Mutating an antibody against a bacterial nucleotidyltransferase

The antibody covers a largely helical patch on a bacterial nucleotidyltransferase, where small hydrophobic side chains lie among glutamates, basic residues and histidines. A strand and a loop border the patch. All structures and outcomes here are computed, and none has been confirmed by experiment.

Target sequence: MIHAGNNMTELTESKLVEITERLVHALHPKQVVLFGSHAWGQPHKDSDADLLVIVEKEGEPGYRLAQQAYRALYGVRYPCDVIVHTAEEVERAKQVKTSLLRRIVEQGRVLYG

Starting antibody variable domains: VH: QVQLVQSGAEVKKPGSSVKVSCKASGGTLNEYGIGWVRQAPGQGLEWMGVIFRTVRYTDYPQRFQGRVTITADESTATAYMELRSLRSDDTAVYYCARIDFLPEGGSVPLYWGQGTLVTVSS VL: DIQMTQSPSSLSASVGDRVTITCRASDMDDYDLNWYQHKPGEAPKLLIYSASTLQTGVPSRFSGSGSGTDFTLTINNLQPEDFATYYCQQGDPTPWSFGGGTKVEIK

Numbering runs sequentially along each chain. Antibody residues are marked heavy or light, and each mutant is compared with its parent, the best design so far.

What does heavy T54V/light D92Y do? Heavy Thr54, in CDR-H2, rests against target Tyr112. Light Asp92, in CDR-L3, hydrogen-bonds to target Thr12 and Ser14 and forms a salt bridge with Lys15. The mutant scores far below the parent and has no reliable pose. Both mutations change polar side chains, but the contacts do not show which matters.

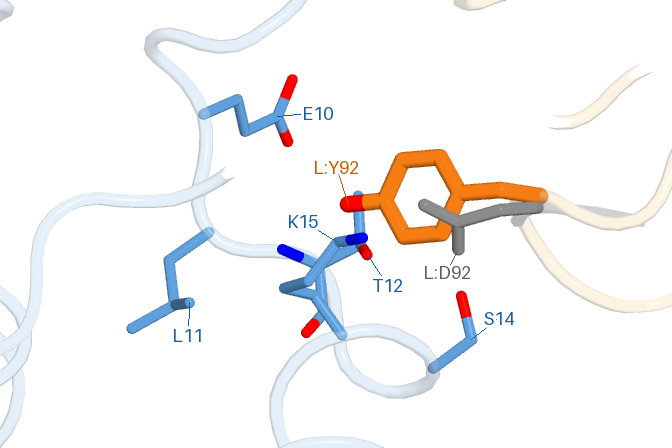
Light D92Y is overlaid on the parent's pose near target Glu10, Leu11, Thr12, Ser14 and Lys15, with the old side chain gray, the new orange and the target blue. These views use one predicted model apiece and draw its polar contacts as dashes; the discussion ignores those that don't recur across predictions.

How does heavy F101M fare? Heavy Phe101, in CDR-H3, lies across target Glu18, Glu21 and Arg22. Predicted affinity decreases, and the antibody's placement becomes uncertain. A flat ring probably covers the carbon stems of these charged residues better than flexible methionine does.

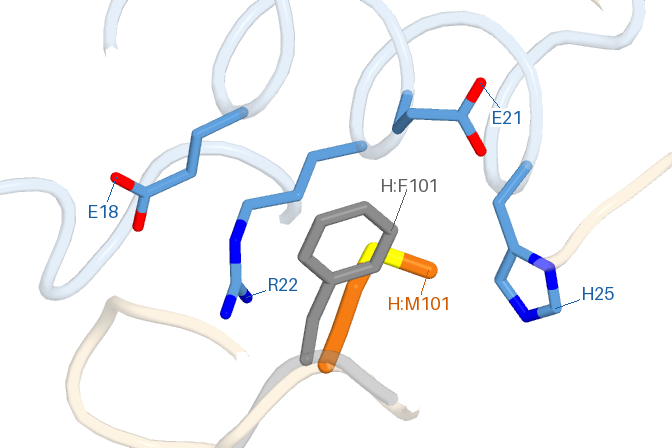
Heavy F101M is shown with target Glu18, Glu21, Arg22 and His25.

What follows from heavy R56K/F101Y? Heavy Arg56 only grazes target Gly113, while heavy Phe101 sits on the helix. The predicted effect is strongly negative, with no dependable pose. The added hydroxyl may fit poorly against the helix, although the lysine could also contribute.

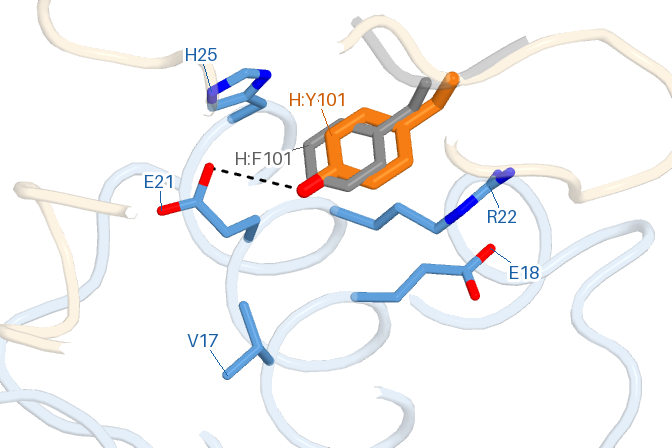
Heavy F101Y is shown with target Val17, Glu18, Glu21, Arg22 and His25.

Where does heavy Y32R/light D92Y stand? Heavy Tyr32, in CDR-H1, brushes target Glu21 and His25, and light Asp92 bonds to target Thr12, Ser14 and Lys15. The mutant scores about level with the parent and is not kept. Heavy Arg32 leans on target His25, whose hydrogen bond to heavy Glu31 disappears. Light Tyr92 keeps a bond to target Thr12 and lies against Ser14 and Lys15, so new packing may offset the lost polar contacts.

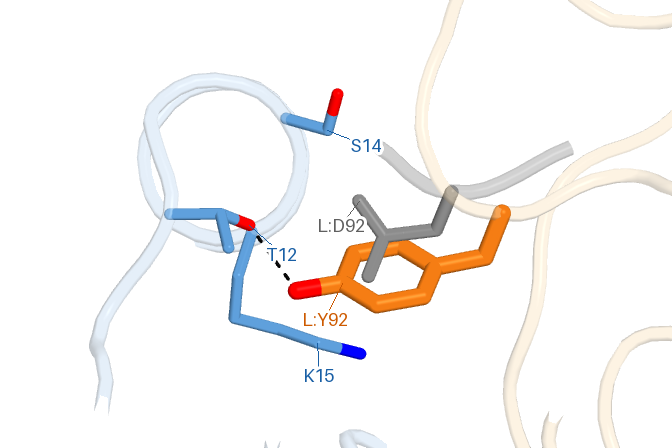
Light D92Y appears beside target Thr12, Ser14 and Lys15.

What happens with heavy E31Y/V55A? Heavy Glu31 hydrogen-bonds to target His25, and heavy Val55 touches target Val17 and Thr20. The mutant outperforms the parent in silico, and both mutations carry forward. Heavy Tyr31 spreads over target Val24, His25 and His28, hydrogen-bonding to His28. Heavy Ala55 retains the valine's contacts and adds packing and a backbone hydrogen bond to target Glu21. A broader ring, a closer approach allowed by alanine, or both may outweigh the backbone bonds lost from heavy Gly106 to target Glu18 and from light Thr94 to target Ser14.

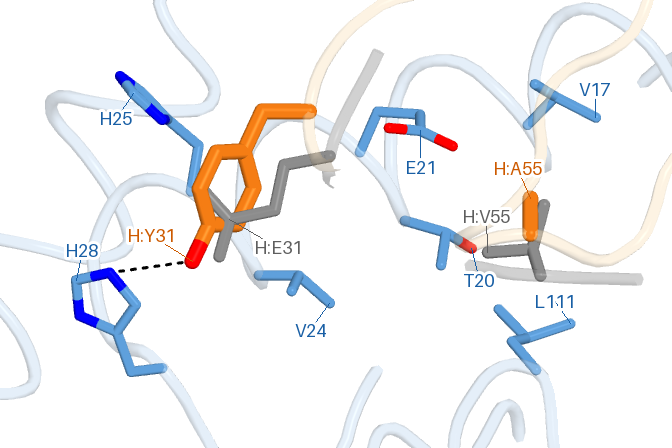
Heavy E31Y/V55A is shown with target Val17, Thr20, Glu21, Val24, His25 and His28.

What is the effect of heavy T54N? Heavy Thr54 now nestles among target Glu21, Val24 and Tyr112. Predicted affinity decreases sharply, and no clear pose emerges. Asparagine is more polar and lacks threonine's methyl group, which probably suits this partly hydrophobic site.

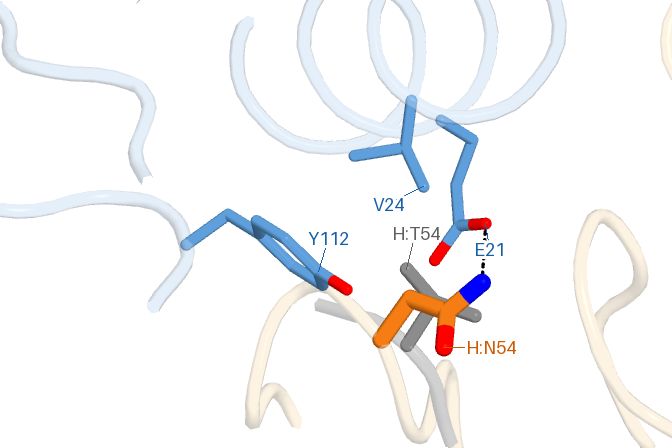
Heavy T54N appears among target Glu21, Val24 and Tyr112.

How does heavy Y57N/G105S compare? Heavy Tyr57 covers target Val17, and heavy Gly105 skims target Arg22 and Gly75. The mutant scores far below the parent and cannot be placed reliably. Losing the ring may uncover the valine, or serine may disturb CDR-H3; the pair does not separate these possibilities.

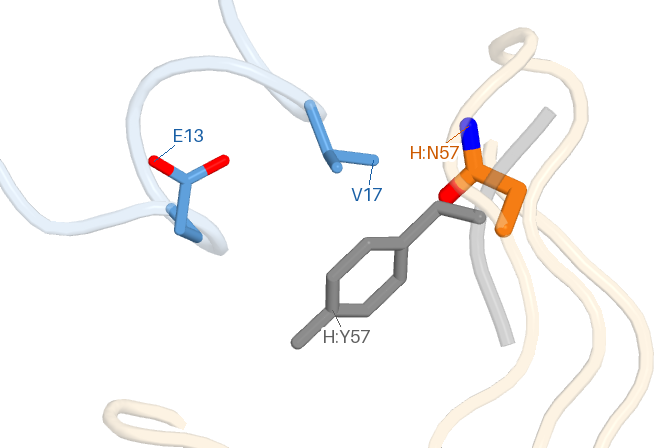
Heavy Y57N is overlaid on the parent's pose near target Glu13 and Val17.

What comes of heavy F52P/G105Y? Heavy Phe52 presses on target Val17 and Glu21, while heavy Gly105 hardly reaches target Arg22 and Gly75. The predicted effect is large and negative, leaving the pose unresolved. Proline removes an aromatic surface and may distort CDR-H2, and tyrosine may crowd CDR-H3.

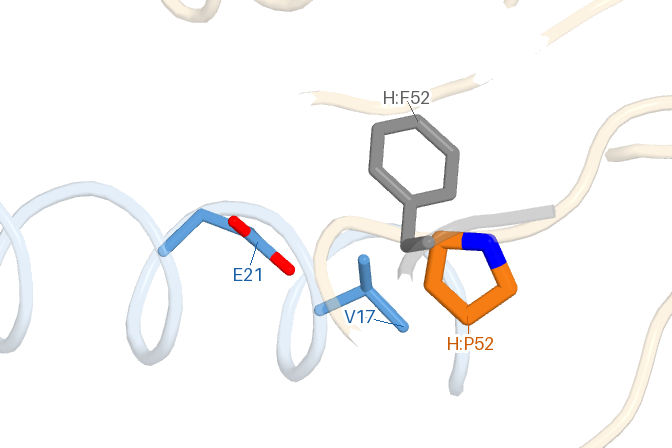
Heavy F52P is overlaid on the parent's pose near target Val17 and Glu21.

What does light D92L do? In this parent, light Asp92 hydrogen-bonds to target Ser14 and pairs with the charge of target Lys15. Predicted affinity increases, and the mutant becomes the parent. Leucine makes no consistent target contact, so the contacts do not explain the gain. Possibly the aspartate's bonds do little to repay the cost of shedding its water.

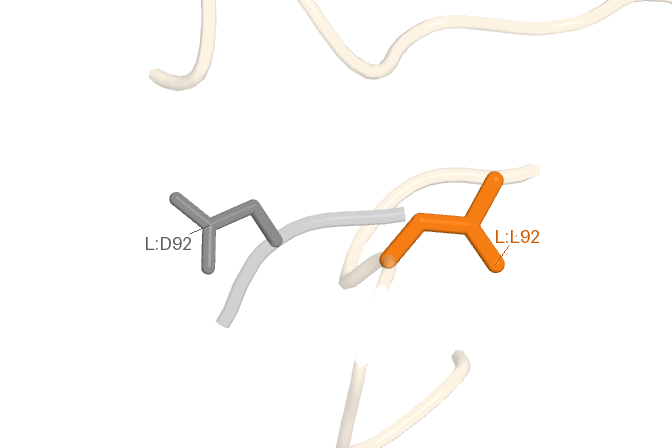
Light D92L is shown with the earlier antibody overlaid on the new pose and no target residue near enough to draw.

How does heavy Y32L/F52Y fare? Heavy Tyr32 lightly touches target Glu21 and His25, and heavy Phe52 meets target Val17 and Glu21. The mutant underperforms greatly in silico, without a trustworthy pose. There may be no room for a hydroxyl at heavy position 52, though the leucine could instead unsettle CDR-H1.

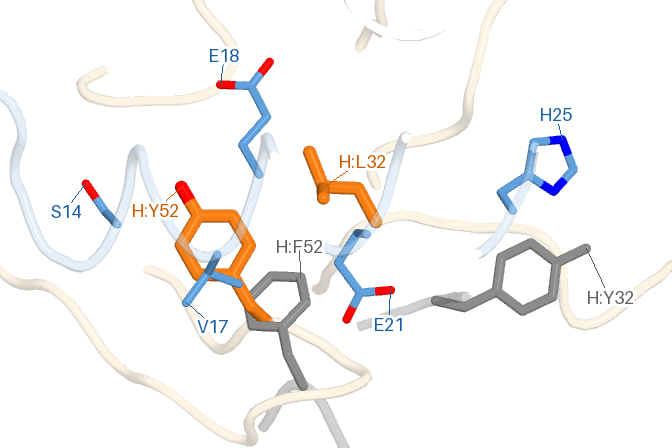
Heavy Y32L/F52Y is shown with target Ser14, Val17, Glu18, Glu21 and His25.

What about heavy T54Y/light Y31D? Heavy Thr54 contacts target Glu21, Val24 and Tyr112, and light Tyr31, in CDR-L1, rests on target Arg77. The mutant scores below the parent. Heavy Tyr54 keeps the threonine's partners, adds a backbone bond to target Glu21 and reaches His25. Heavy Tyr32 gains packing on target Glu21 and His25, but heavy Tyr31 loses its backbone bond to target Glu21 and its packing on Val24 and His25. Light Asp31 scarcely meets target Arg77. Competition between heavy-chain rings, or the lost light-chain ring, may account for the decline.

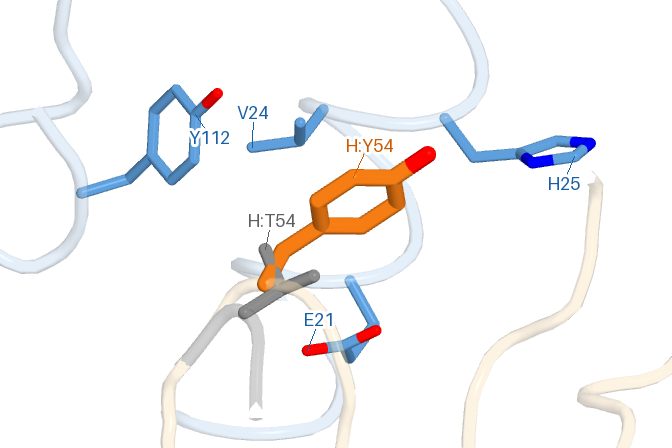
Heavy T54Y appears among target Glu21, Val24, His25 and Tyr112.

What results from heavy F52Y/F101Y? The two phenylalanines share target Glu21, with heavy Phe52 also on target Val17 and heavy Phe101 on target Glu18 and Arg22. Predicted affinity decreases steeply, and the pose is uncertain. Each tyrosine has also scored poorly with another partner, which suggests that these sites prefer plain rings, though neither is tested alone.

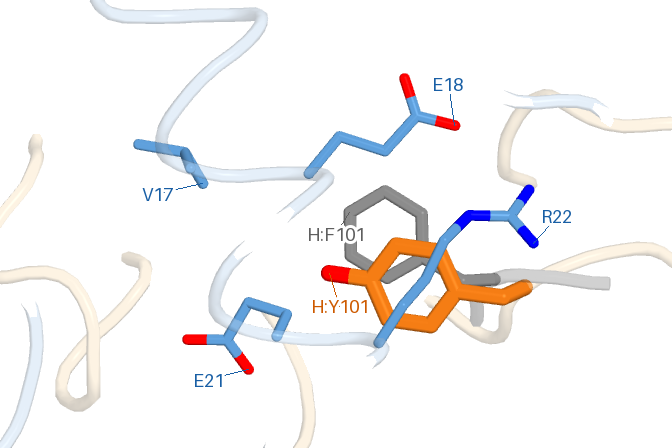
Heavy F101Y is shown with target Val17, Glu18, Glu21 and Arg22.

Where does heavy Y31S/Y57L stand? Heavy Tyr31 covers target Val24, His25 and His28 and bonds to Glu21 and His28; heavy Tyr57 lies on target Val17. The mutant scores far below the parent. Heavy Ser31 retains only the contact with target His25, which heavy Tyr32 now also meets. Heavy Leu57 still touches target Val17, so the smaller footprint at heavy position 31 seems the likelier cause.

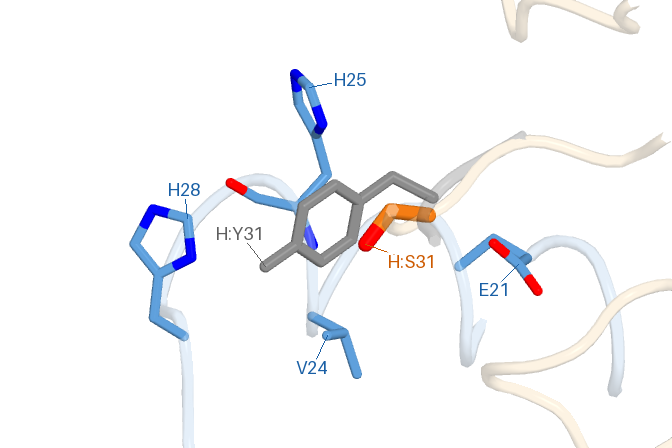
Heavy Y31S appears beside target Glu21, Val24, His25 and His28.

What does heavy Y31I/G105R do? Heavy Tyr31 spans the target helix from Glu21 to His28, and heavy Gly105 grazes target Arg22 and Gly75. The predicted effect is strongly negative, with no settled pose. Isoleucine lacks the ring and hydroxyl, and the new arginine may repel target Arg22; either could be responsible.

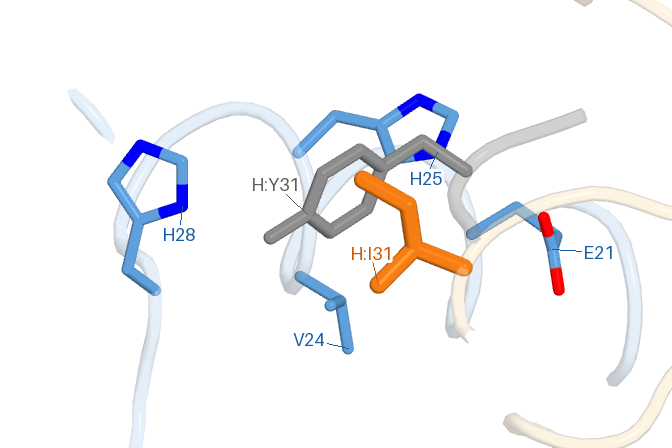
Heavy Y31I is shown with target Glu21, Val24, His25 and His28.

How does heavy T54V/L102P compare? Heavy Thr54 sits against target Glu21, Val24 and Tyr112, and the backbone of heavy Leu102 hydrogen-bonds to target Arg22. The mutant scores above the parent and replaces it. Both new residues preserve those contacts. Heavy Arg56 gains a bond to the backbone of target Val110, and heavy Tyr32 settles on target His25. Heavy Tyr31 shifts its backbone bond from target Glu21 to His25 and loses packing on Val24 and His25. Valine may suit the hydrophobic site and proline may stiffen CDR-H3, but heavy T54V scores poorly in its earlier pairing, so any benefit seems to depend on context.

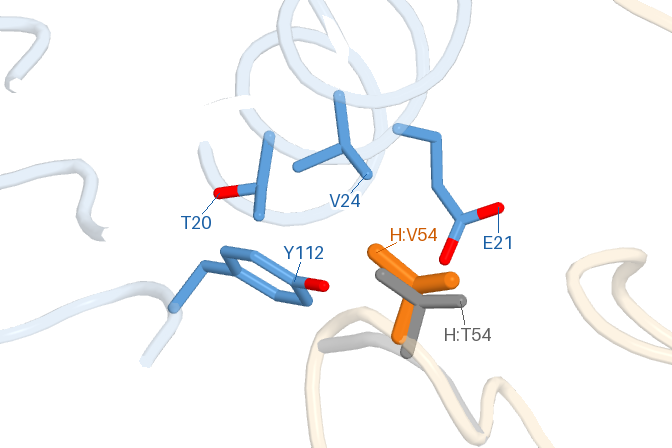
Heavy T54V appears among target Thr20, Glu21, Val24 and Tyr112.

What happens with heavy Y32R/light L92Y? Heavy Tyr32 rests on target His25, and light Leu92 only brushes target Ser14. Predicted affinity is essentially unchanged, and the parent stays. Heavy Arg32 still meets target His25. Light Tyr92 bonds to target Thr12 and lies against Ser14 and Lys15, while light Thr94 gains a bond to target Ser14. These gains may be cancelled as heavy Tyr57 leaves target Glu13 and light Asp30 loses its salt bridge to target Lys15 and its contact with Arg77.

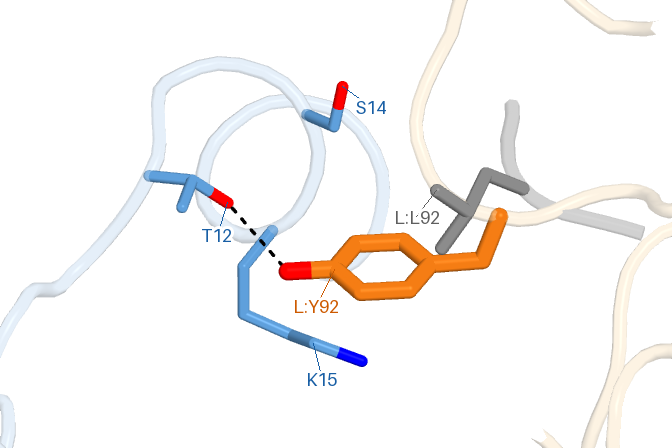
Light L92Y is shown with target Thr12, Ser14 and Lys15.

The best design overall combines heavy E31Y/T54V/V55A/L102P with light D92L. It scores far above the start and has a confidently predicted interface.

Final sequence: VH: QVQLVQSGAEVKKPGSSVKVSCKASGGTLNYYGIGWVRQAPGQGLEWMGVIFRVARYTDYPQRFQGRVTITADESTATAYMELRSLRSDDTAVYYCARIDFPPEGGSVPLYWGQGTLVTVSS VL: DIQMTQSPSSLSASVGDRVTITCRASDMDDYDLNWYQHKPGEAPKLLIYSASTLQTGVPSRFSGSGSGTDFTLTINNLQPEDFATYYCQQGLPTPWSFGGGTKVEIK

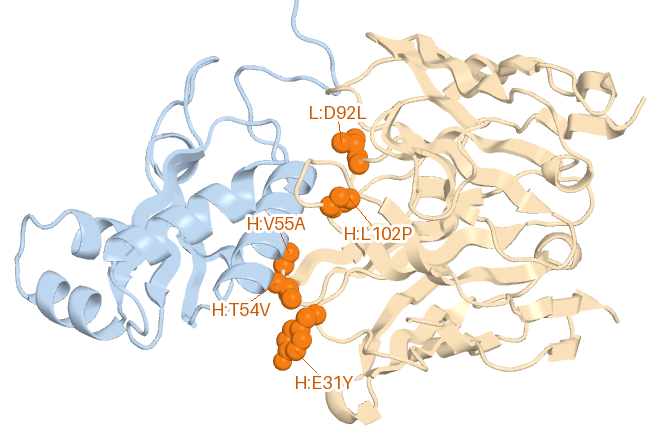
The whole final complex shows the target in pale blue, the antibody in pale orange and the mutated side chains as orange spheres.

Against this target, the predictions favor nonpolar packing along the helix from Val17 to His25. Phenylalanines at heavy positions 52 and 101 flank target Glu21, supported by tyrosines at heavy positions 31 and 57. Heavy position 54 does best with a compact, branched side chain, while heavy Ala55 and Pro102, each introduced with a partner, offer backbone bonds to target Glu21 and Arg22. At the edge, light Asp30 and Asp32 pair with target Lys15 and Arg77, yet light position 92 favors leucine over a salt-bridging aspartate.

The predictions argue directly against heavy Asn54 and Met101. On the weaker evidence of paired mutations, they also discourage adding hydroxyls to the two phenylalanines, removing the rings at heavy positions 31, 52 and 57, placing a bulky ring at heavy position 54, and replacing heavy Gly105.